The starting design is an 82-residue minibinder that lays its first strand alongside a strand of its target, an RNA-binding protein from Rhodoferax. The structures and all effects on binding described here are a prediction model's presumably sensible guesses, not measurements.

Target sequence: MQSFELTSHMLTMGGAFYPTGYVFAMFPSLEDAQQVVKRLPTEKHDKPTMLLPAEAVLGQLVHTLGAADTPLPSVGTEGATVRQYAELASKGHCALMVHAPNAKDTEAVMEVVRSVPFSCARKYRTLVIEDLT

Starting binder: ERYDFFLNAGNAEADLEAMLKDDSPEFRKAVKAAIKAVKAFKASHPLNPGDRLKVTERPKGRFYDAEIELHGNIYYMKIEVN

Structure prediction before any mutation:
Amino acid sequence: MQSFELTSHMLTMGGAFYPTGYVFAMFPSLEDAQQVVKRLPTEKHDKPTMLLPAEAVLGQLVHTLGAADTPLPSVGTEGATVRQYAELASKGHCALMVHAPNAKDTEAVMEVVRSVPFSCARKYRTLVIEDLT
Amino acid sequence: ERYDFFLNAGNAEADLEAMLKDDSPEFRKAVKAAIKAVKAFKASHPLNPGDRLKVTERPKGRFYDAEIELHGNIYYMKIEVN
Repeated sequence: MQSFELTSHMLTMGGAFYPTGYVFAMFPSLEDAQQVVKRLPTEKHDKPTMLLPAEAVLGQLVHTLGAADTPLPSVGTEGATVRQYAELASKGHCALMVHAPNAKDTEAVMEVVRSVPFSCARKYRTLVIEDLT
Repeated sequence: ERYDFFLNAGNAEADLEAMLKDDSPEFRKAVKAAIKAVKAFKASHPLNPGDRLKVTERPKGRFYDAEIELHGNIYYMKIEVN
């Protein structure tokens, strides 16, 4: 497990948070997230699982809202998801980012995520956001 | 359970058809629902190739509640896949 740092690979061309190939899941407590990390299969060599404490969500992801926002409310789904994450983080919820590019990996991750209290989960695919809850 | 697809009208069907290669049966079914929704929408709404479409698919048992957003307007459909 590795501390979170926002990188350009997690952004769209317009600067919106979009970590393609990842499951992004939020949990009411750091303890819940840590239980998931312990139960996940051995991390893949090149795509470590990343823990985002509430501070990282509020301090790093919220900054992407200014780049992705538009004046039209009908565009900004990426921004709307980050606003939801920020709201949960303001209540102390934290997040995990887990690389799960295929259905088997996604199923394995979600089996573990569902074994603890979790607040939300999404899979970011090319051109598609999938709500897993 | 919800899928949000981000498409350009000129490439929408081709991009959706490419997604049918995914290994998830549930995702492929949602993709098929989106293809049907886009085709039905185009039959009644002339589109420019650069028009941006957001298609939302929510499985509801045997069918999907589909939404297509274009130019700030939302159009609702029920789509059956099988």

The two strands run antiparallel, with backbone hydrogen bonds joining binder Arg2, Asp4 and Phe6 to target Asp131, Ile129 and Leu127, respectively. Binder Tyr3 rests on target Glu130 and Phe5 on Val128, while Phe6 nestles against Thr77, Leu127, Val128 and Ile129. The binder's helices cover the same stretch, placing Asp15 against target Leu127, Met19 against Leu127 and Val128, and Phe27 against Arg125 and Val128. Around this largely hydrophobic centre, binder Asp22 forms a salt bridge with target Arg125, Asp23 hydrogen-bonds to the backbone of Ala103, and Lys54 hydrogen-bonds to Thr77. Each round starts from the best design so far, the baseline, and every replacement is in the binder.

Round 1 combines R2H, F5E and D23F, and predicted affinity decreases sharply. The model cannot place this variant reliably, so there are no new contacts to read. A charge where Phe5 met target Val128 is a plausible problem, as is the loss of the Asp23 carboxylate beside target Ala103, but the replacements cannot be judged separately.

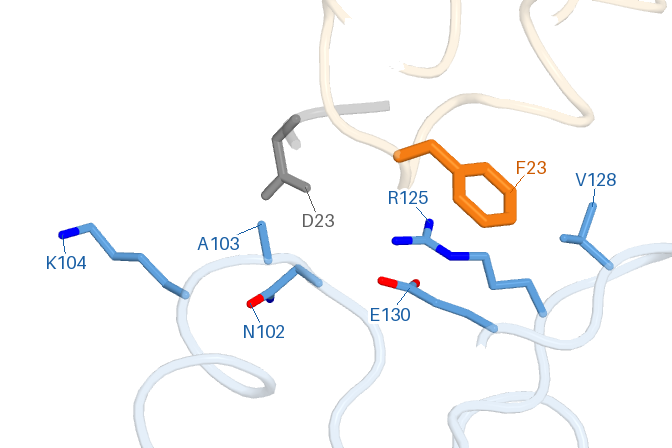
D23F, overlaid on the earlier pose near target Ala103 and Arg125, with the old side chain in gray, the new one in orange and target residues in blue. Only one of the repeated predictions is pictured each time, with dashes for its possible hydrogen bonds; some don't hold up in repeat predictions, and the text doesn't count them.

Round 2 tries D4G and F27W, leaving the design much less likely to bind, by the model. No trustworthy complex emerges. Asp4 pairs with target Ile129 through its backbone, which glycine could still do, but the added flexibility may loosen the strand. Tryptophan may also be too bulky for Phe27's place against target Arg125 and Val128.

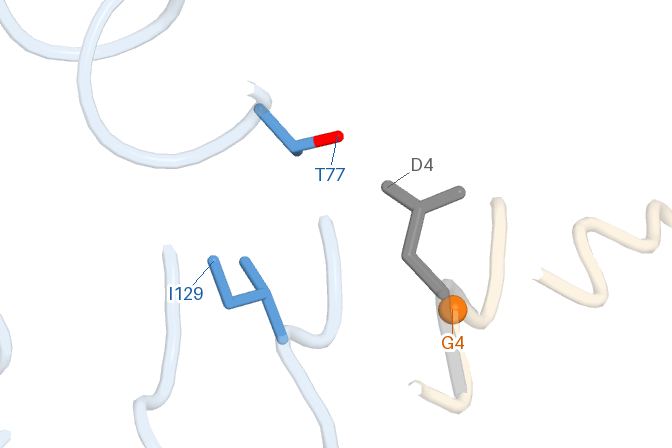
D4G, superimposed on the earlier pose beside target Thr77 and Ile129.

With R2K and M19F in round 3, the modelled interaction gets much weaker. The contacts do not explain this. Lys2 keeps arginine's backbone bond and packing with target Asp131 and adds a salt bridge, while Phe19 touches target Leu127 and Val128 just as methionine did. A rigid ring may fit there less comfortably than a flexible chain, though that is only an inference.

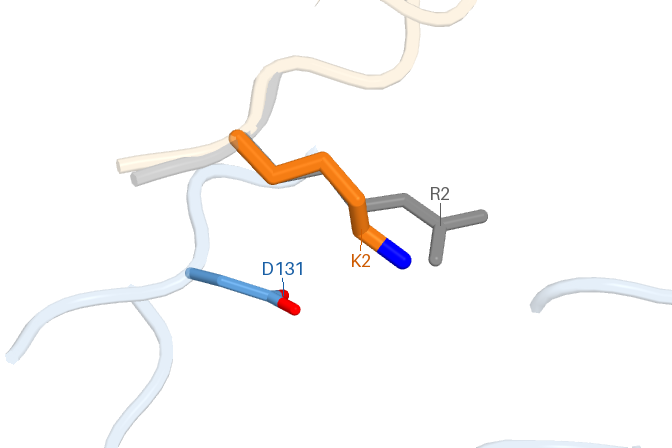
R2K next to target Asp131.

Round 4 brings R2F and D23N, and the variant underperforms in silico. Phe2 preserves the contacts with target Asp131, but Asn23, in the loop between the helices, loses both the hydrogen bond and the packing at target Ala103. Binder Phe6 also trades target Val128 for Tyr18 and Glu78, suggesting that the binder sits somewhat differently.

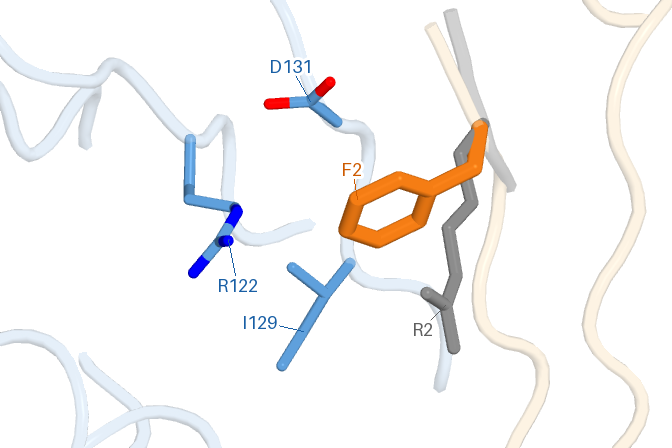
R2F with target Arg122, Ile129 and Asp131.

In round 5, E1K and S24H decrease predicted affinity. Both loop positions only grazed the target before; now Lys1 forms a salt bridge with target Glu130 and His24 leans on Ala103. Elsewhere, however, binder Phe6 stops packing against target Leu127, and Asp23 loses its hydrogen bond to Ala103. The new peripheral contacts may come at the expense of the existing fit.

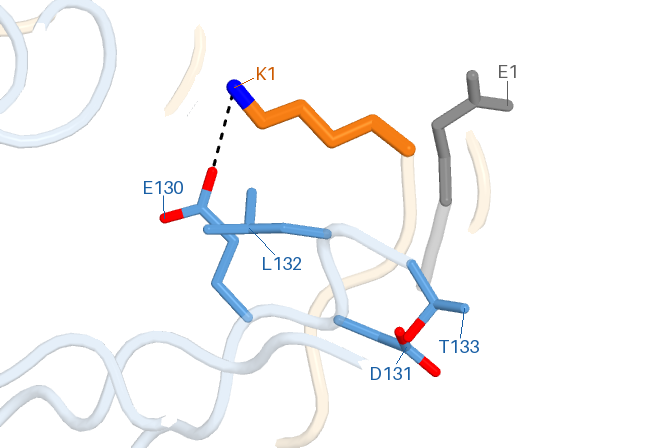
E1K beside the target segment from Glu130 to Thr133.

Round 6 pairs R2M with F6V and underperforms badly in silico, leaving the binder's position uncertain. Methionine removes the positive charge beside target Asp131. Valine generally suits a strand, but it is probably too short to span the surface that Phe6 covers, from target Thr77 across to Leu127 and Ile129.

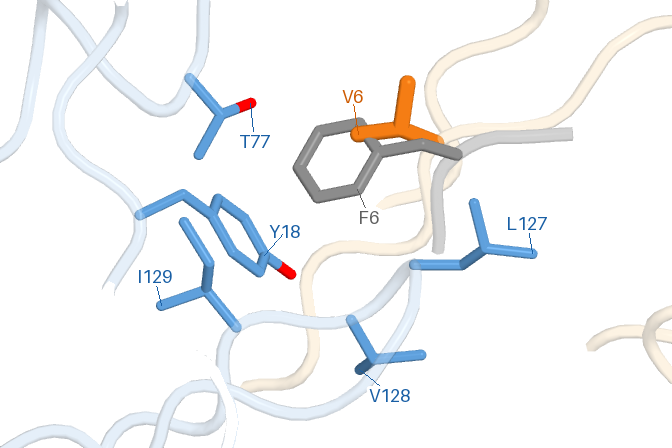
F6V among target Tyr18, Thr77, Leu127, Val128 and Ile129.

Round 7 introduces Y3N, D4I and D15L, and the model finds binding far less likely. It offers no dependable arrangement to inspect. The set removes the ring lying on target Glu130 and puts hydrophobic side chains at the positions meeting Ile129 and Leu127. Those look like sensible matches, but any benefit is hidden in the combined result.

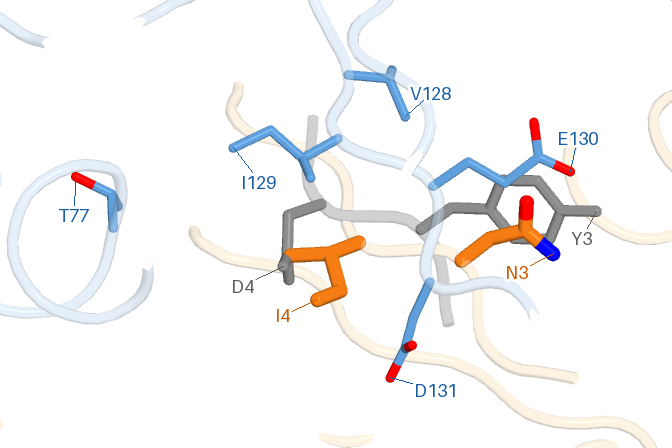
D4I and Y3N near target Thr77 and the strand from Val128 to Asp131.

F5Y, F6M and D23E make up round 8, and predicted affinity falls steeply. Each is fairly conservative, yet together they leave no well-defined complex. Tyrosine brings a hydroxyl to the position against target Val128, methionine removes the neighbouring ring, and glutamate lengthens the side chain that reached target Ala103. These sites may be sensitive to exact shape.

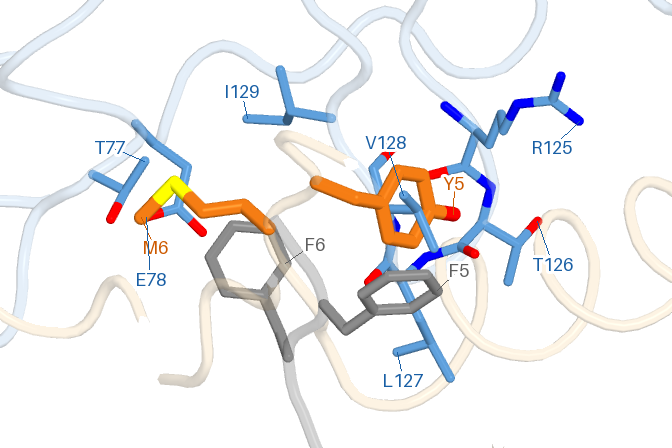
F6M and F5Y, laid onto the earlier pose near target Thr77, Leu127, Val128 and Ile129.

Round 9 tests E1Q, E69L and G72Q, and the modelled interaction weakens. Gln1 still only brushes the target's end, Leu69 in the third strand gains a glancing contact with target Thr77, and loop position 72 remains without a steady partner. Binder Asp23 loses its hydrogen bond to target Ala103, although nothing in the new contacts explains why.

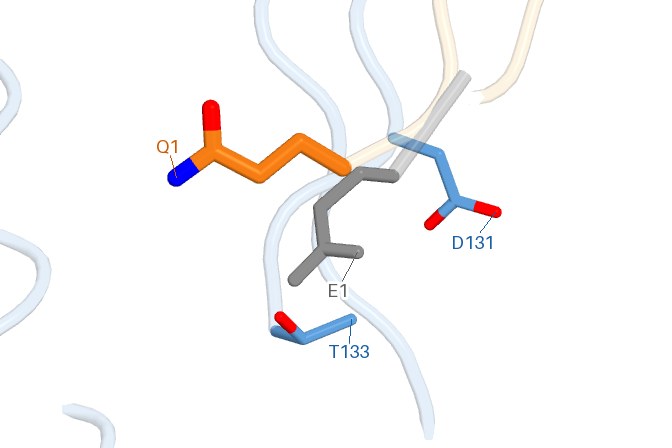
E1Q near target Asp131 and Thr133.

For round 10, F6I and F27Y make the design much less likely to bind, by the model. Its placement is unresolved. Isoleucine puts a branched side chain where a flat ring met target Thr77 and the paired strand, and tyrosine adds a polar group at the position covering target Arg125 and Val128. Either could disturb the packing. The starting design is still the baseline.

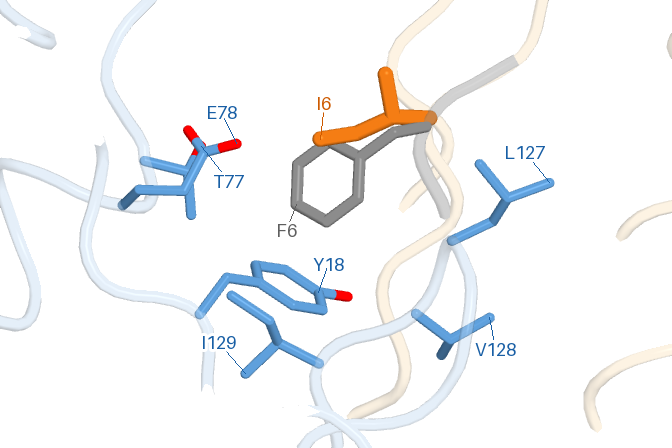
F6I, overlaid on the earlier pose among target Tyr18, Thr77, Leu127 and Ile129.

Round 11 combines E1S and Y3T, and predicted affinity increases. Ser1 skims target Asp131 and Thr133 as glutamate did, while Thr3 exchanges tyrosine's packing on target Glu130 for light contact with Val128, Ile129 and Glu130. These contacts offer no clear reason for the gain. Removing a negative charge near the target's acidic end may help, as may threonine's preference for strands. Both replacements enter the baseline.

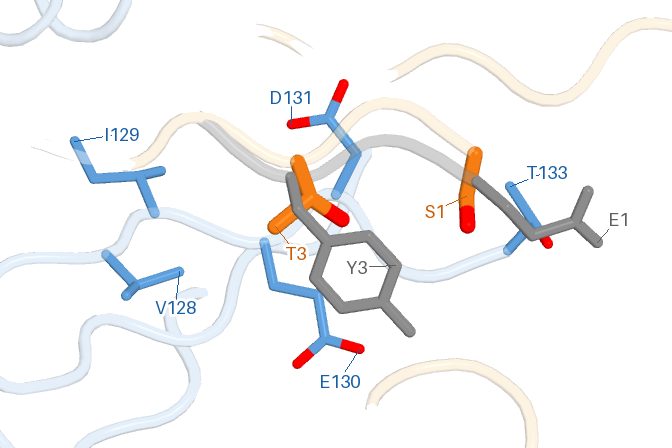
Y3T and E1S alongside target Val128, Ile129, Glu130, Asp131 and Thr133.

With F5L and E69R in round 12, the variant underperforms the new baseline by a wide margin in silico. The model settles on no reliable binding position. Leucine keeps position 5 hydrophobic but may cover target Val128 less well than the ring. Arginine meanwhile reverses the charge of Glu69, which in this baseline rests against target Ser74.

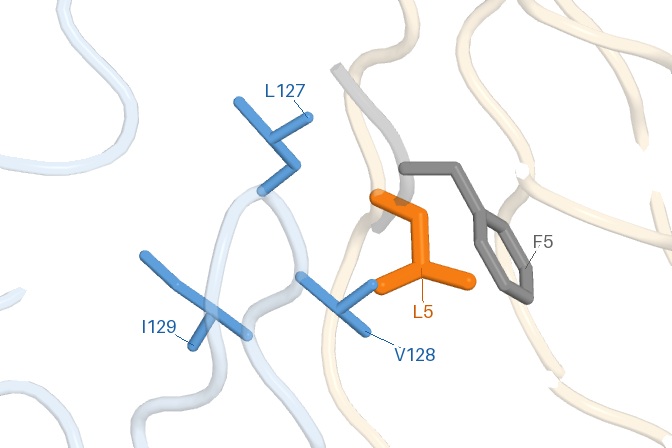
F5L, superimposed on the earlier pose by target Leu127, Val128 and Ile129.

Round 13 tries F5M, D23Y and G72T, and the modelled interaction becomes far weaker, with no credible complex. The ring against target Val128 is again gone. A bulky tyrosine replaces Asp23, which in this baseline touches target Ala103 without the hydrogen bond, and threonine may strain the loop where Gly72 passes close to target Ser74.

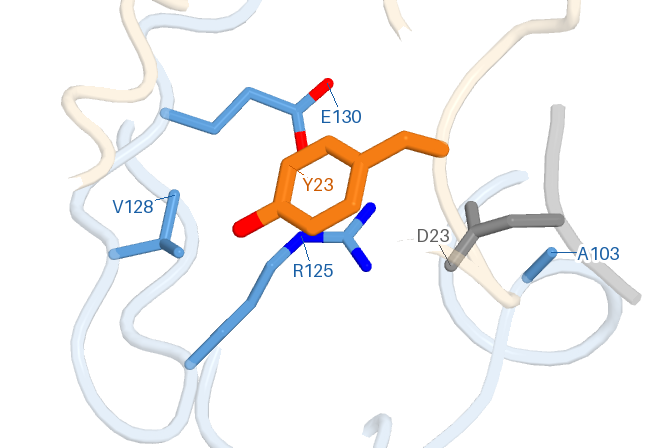
D23Y, laid onto the earlier pose near target Ala103, Arg125, Val128 and Glu130.

In round 14, F27W, K54R and E69R produce a large decrease in predicted affinity. The new contacts are too uncertain to interpret. The old ones were Phe27 on target Arg125 and Val128, Lys54 bonded to Thr77, and Glu69 on Ser74. Both F27W and E69R have appeared in earlier large losses, but neither on its own.

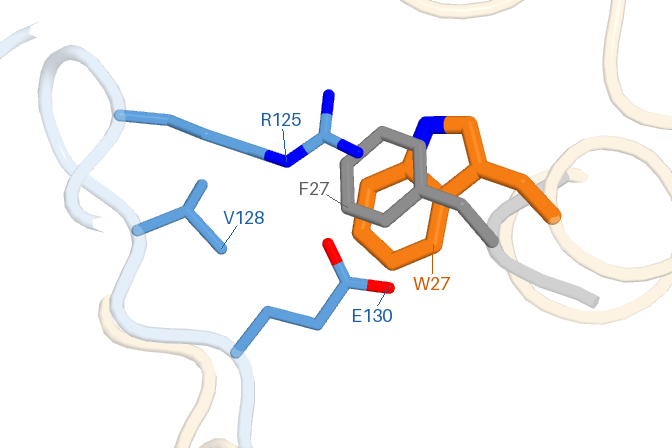
F27W, overlaid on the earlier pose against target Arg125, Val128 and Glu130.

Round 15 pairs K54R with E69F, and the design is less likely to bind, by the model. Arg54, in the second strand, gives up lysine's hydrogen bond to target Thr77 and merely brushes Pro73, Val75 and Thr77. Position 69 shifts its packing from target Ser74 to Pro73. Aromatic rings often stack well on proline, but here that may not repay the lost bond.

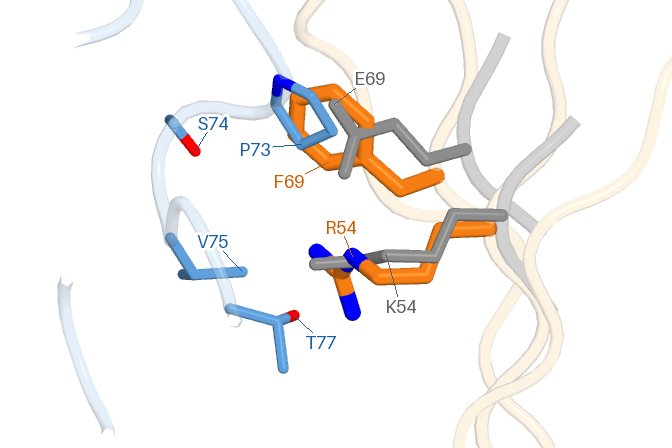
K54R and E69F beside target Pro73, Ser74, Val75 and Thr77.

Round 16 makes the replacements F5Y, F6I and F27E, and the result underperforms heavily in silico. The binder has no convincing seat on the target. All the phenylalanines around target Val128 change at once, one to a charged residue, which probably breaks up the hydrophobic cluster and may unsettle the binder's own fold.

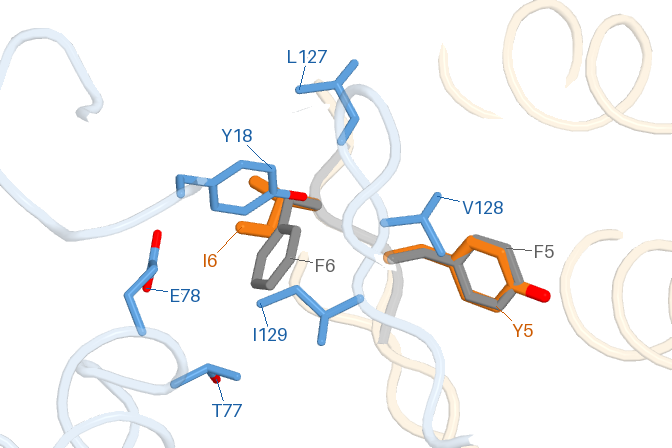
F6I and F5Y, superimposed on the earlier pose near target Tyr18, Thr77, Leu127 and Val128.

F6M and E69A follow in round 17, and the modelled interaction weakens greatly. Met6 keeps the backbone bond to target Leu127 and the packing along that strand, but exchanges Thr77 for Tyr18, while binder Lys54 now packs against Thr77. Ala69 lets go of target Ser74. These modest changes hardly account for so large a loss; perhaps methionine reaches similar neighbours without filling the space as a ring does.

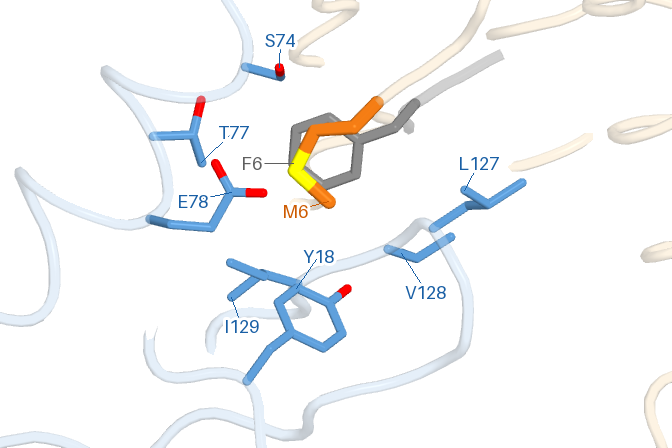
F6M among target Tyr18, Thr77, Leu127, Val128 and Ile129.

Round 18 brings T3F and E26H, and the variant outperforms the baseline in silico. Where threonine made only light contact, Phe3 packs against target Val128 and Glu130, plausibly extending the hydrophobic cluster; the original tyrosine packed only on Glu130. Position 26, in the second helix, has no stable target contact before or after, though an indirect contribution is possible. Both replacements are carried forward.

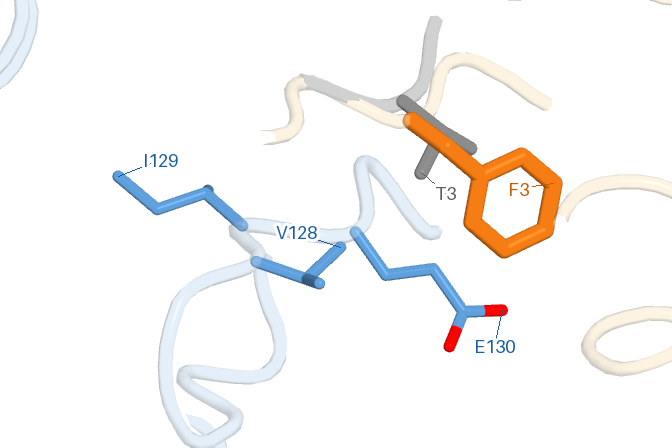
T3F beside target Val128, Ile129 and Glu130.

Round 19 combines R2K, D15N and S24D, and the modelled interaction gets stronger. In the baseline, Arg2 holds target Asp131 only through the backbone; Lys2 adds packing and a salt bridge. Asn15 stays against target Leu127, now without a charge beside that hydrophobic residue. Asp24 turns serine's passing contacts into packing on target Ala103 and a salt bridge with Arg125, although it comes close to the like charge of Glu130. Binder Ser1 also settles against target Glu130, hydrogen-bonding to it and to the backbone of Asp131. All three replacements are kept. R2K made the same salt bridge in the large loss of round 3, which casts suspicion on M19F there without proving that lysine drives the gain here.

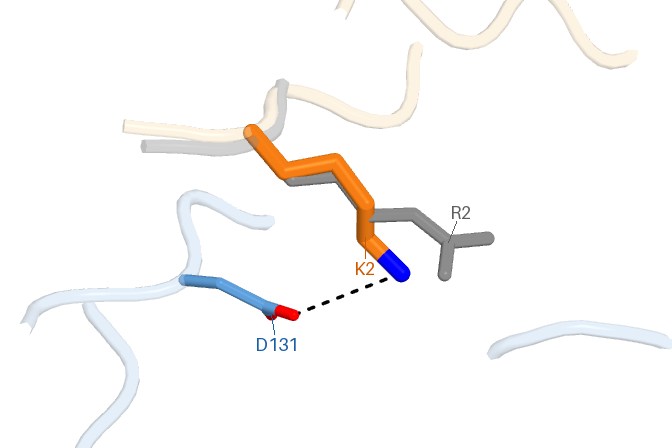
R2K with target Asp131.

The round 19 design is the best overall and, by the model, is far more likely to bind than the starting one. Its net replacements are E1S, R2K, Y3F, D15N, S24D and E26H.

Final binder: SKFDFFLNAGNAEANLEAMLKDDDPHFRKAVKAAIKAVKAFKASHPLNPGDRLKVTERPKGRFYDAEIELHGNIYYMKIEVN

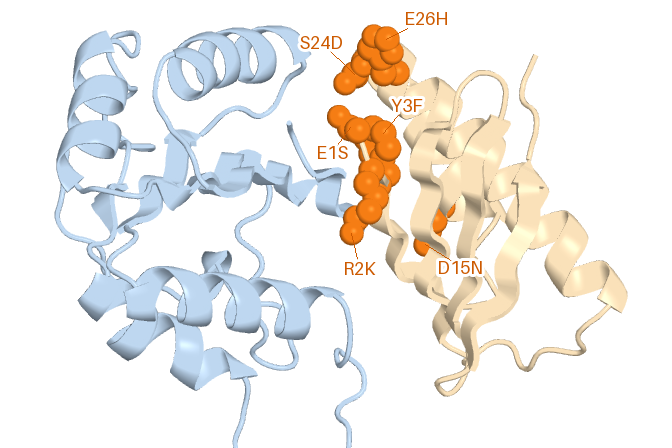
The whole final complex, with the target in pale blue, the binder in pale orange and side chains that differ from the start as orange spheres.

Against this target, the predictions favor a binder strand that pairs through positions 2, 4 and 6 with target Asp131, Ile129 and Leu127, supported by closely fitted hydrophobic side chains. Binder Phe3, Phe5, Phe6, Met19 and Phe27 all gather on target Val128, and Phe6 also reaches Tyr18 and Thr77. Every variant that changes position 5, 6, 19 or 27 loses heavily in predicted affinity, even when the replacement is conservative. Because replacements always come in groups, this is a recurring pattern rather than proof about any single residue.

Around that centre, the predictions favor polar side chains matched to their neighbours: a small neutral residue at binder position 1 and lysine at 2 by target Glu130 and Asp131, aspartates at 22 to 24 facing target Arg125 and Ala103, and lysine at 54 bonding to target Thr77. Asparagine is accommodated at binder position 15. They argue against putting charges into the hydrophobic cluster, resizing its central side chains, placing glycine in the pairing strand or replacing binder Asp23, and against gaining a contact at the rim by disturbing the packing at the centre.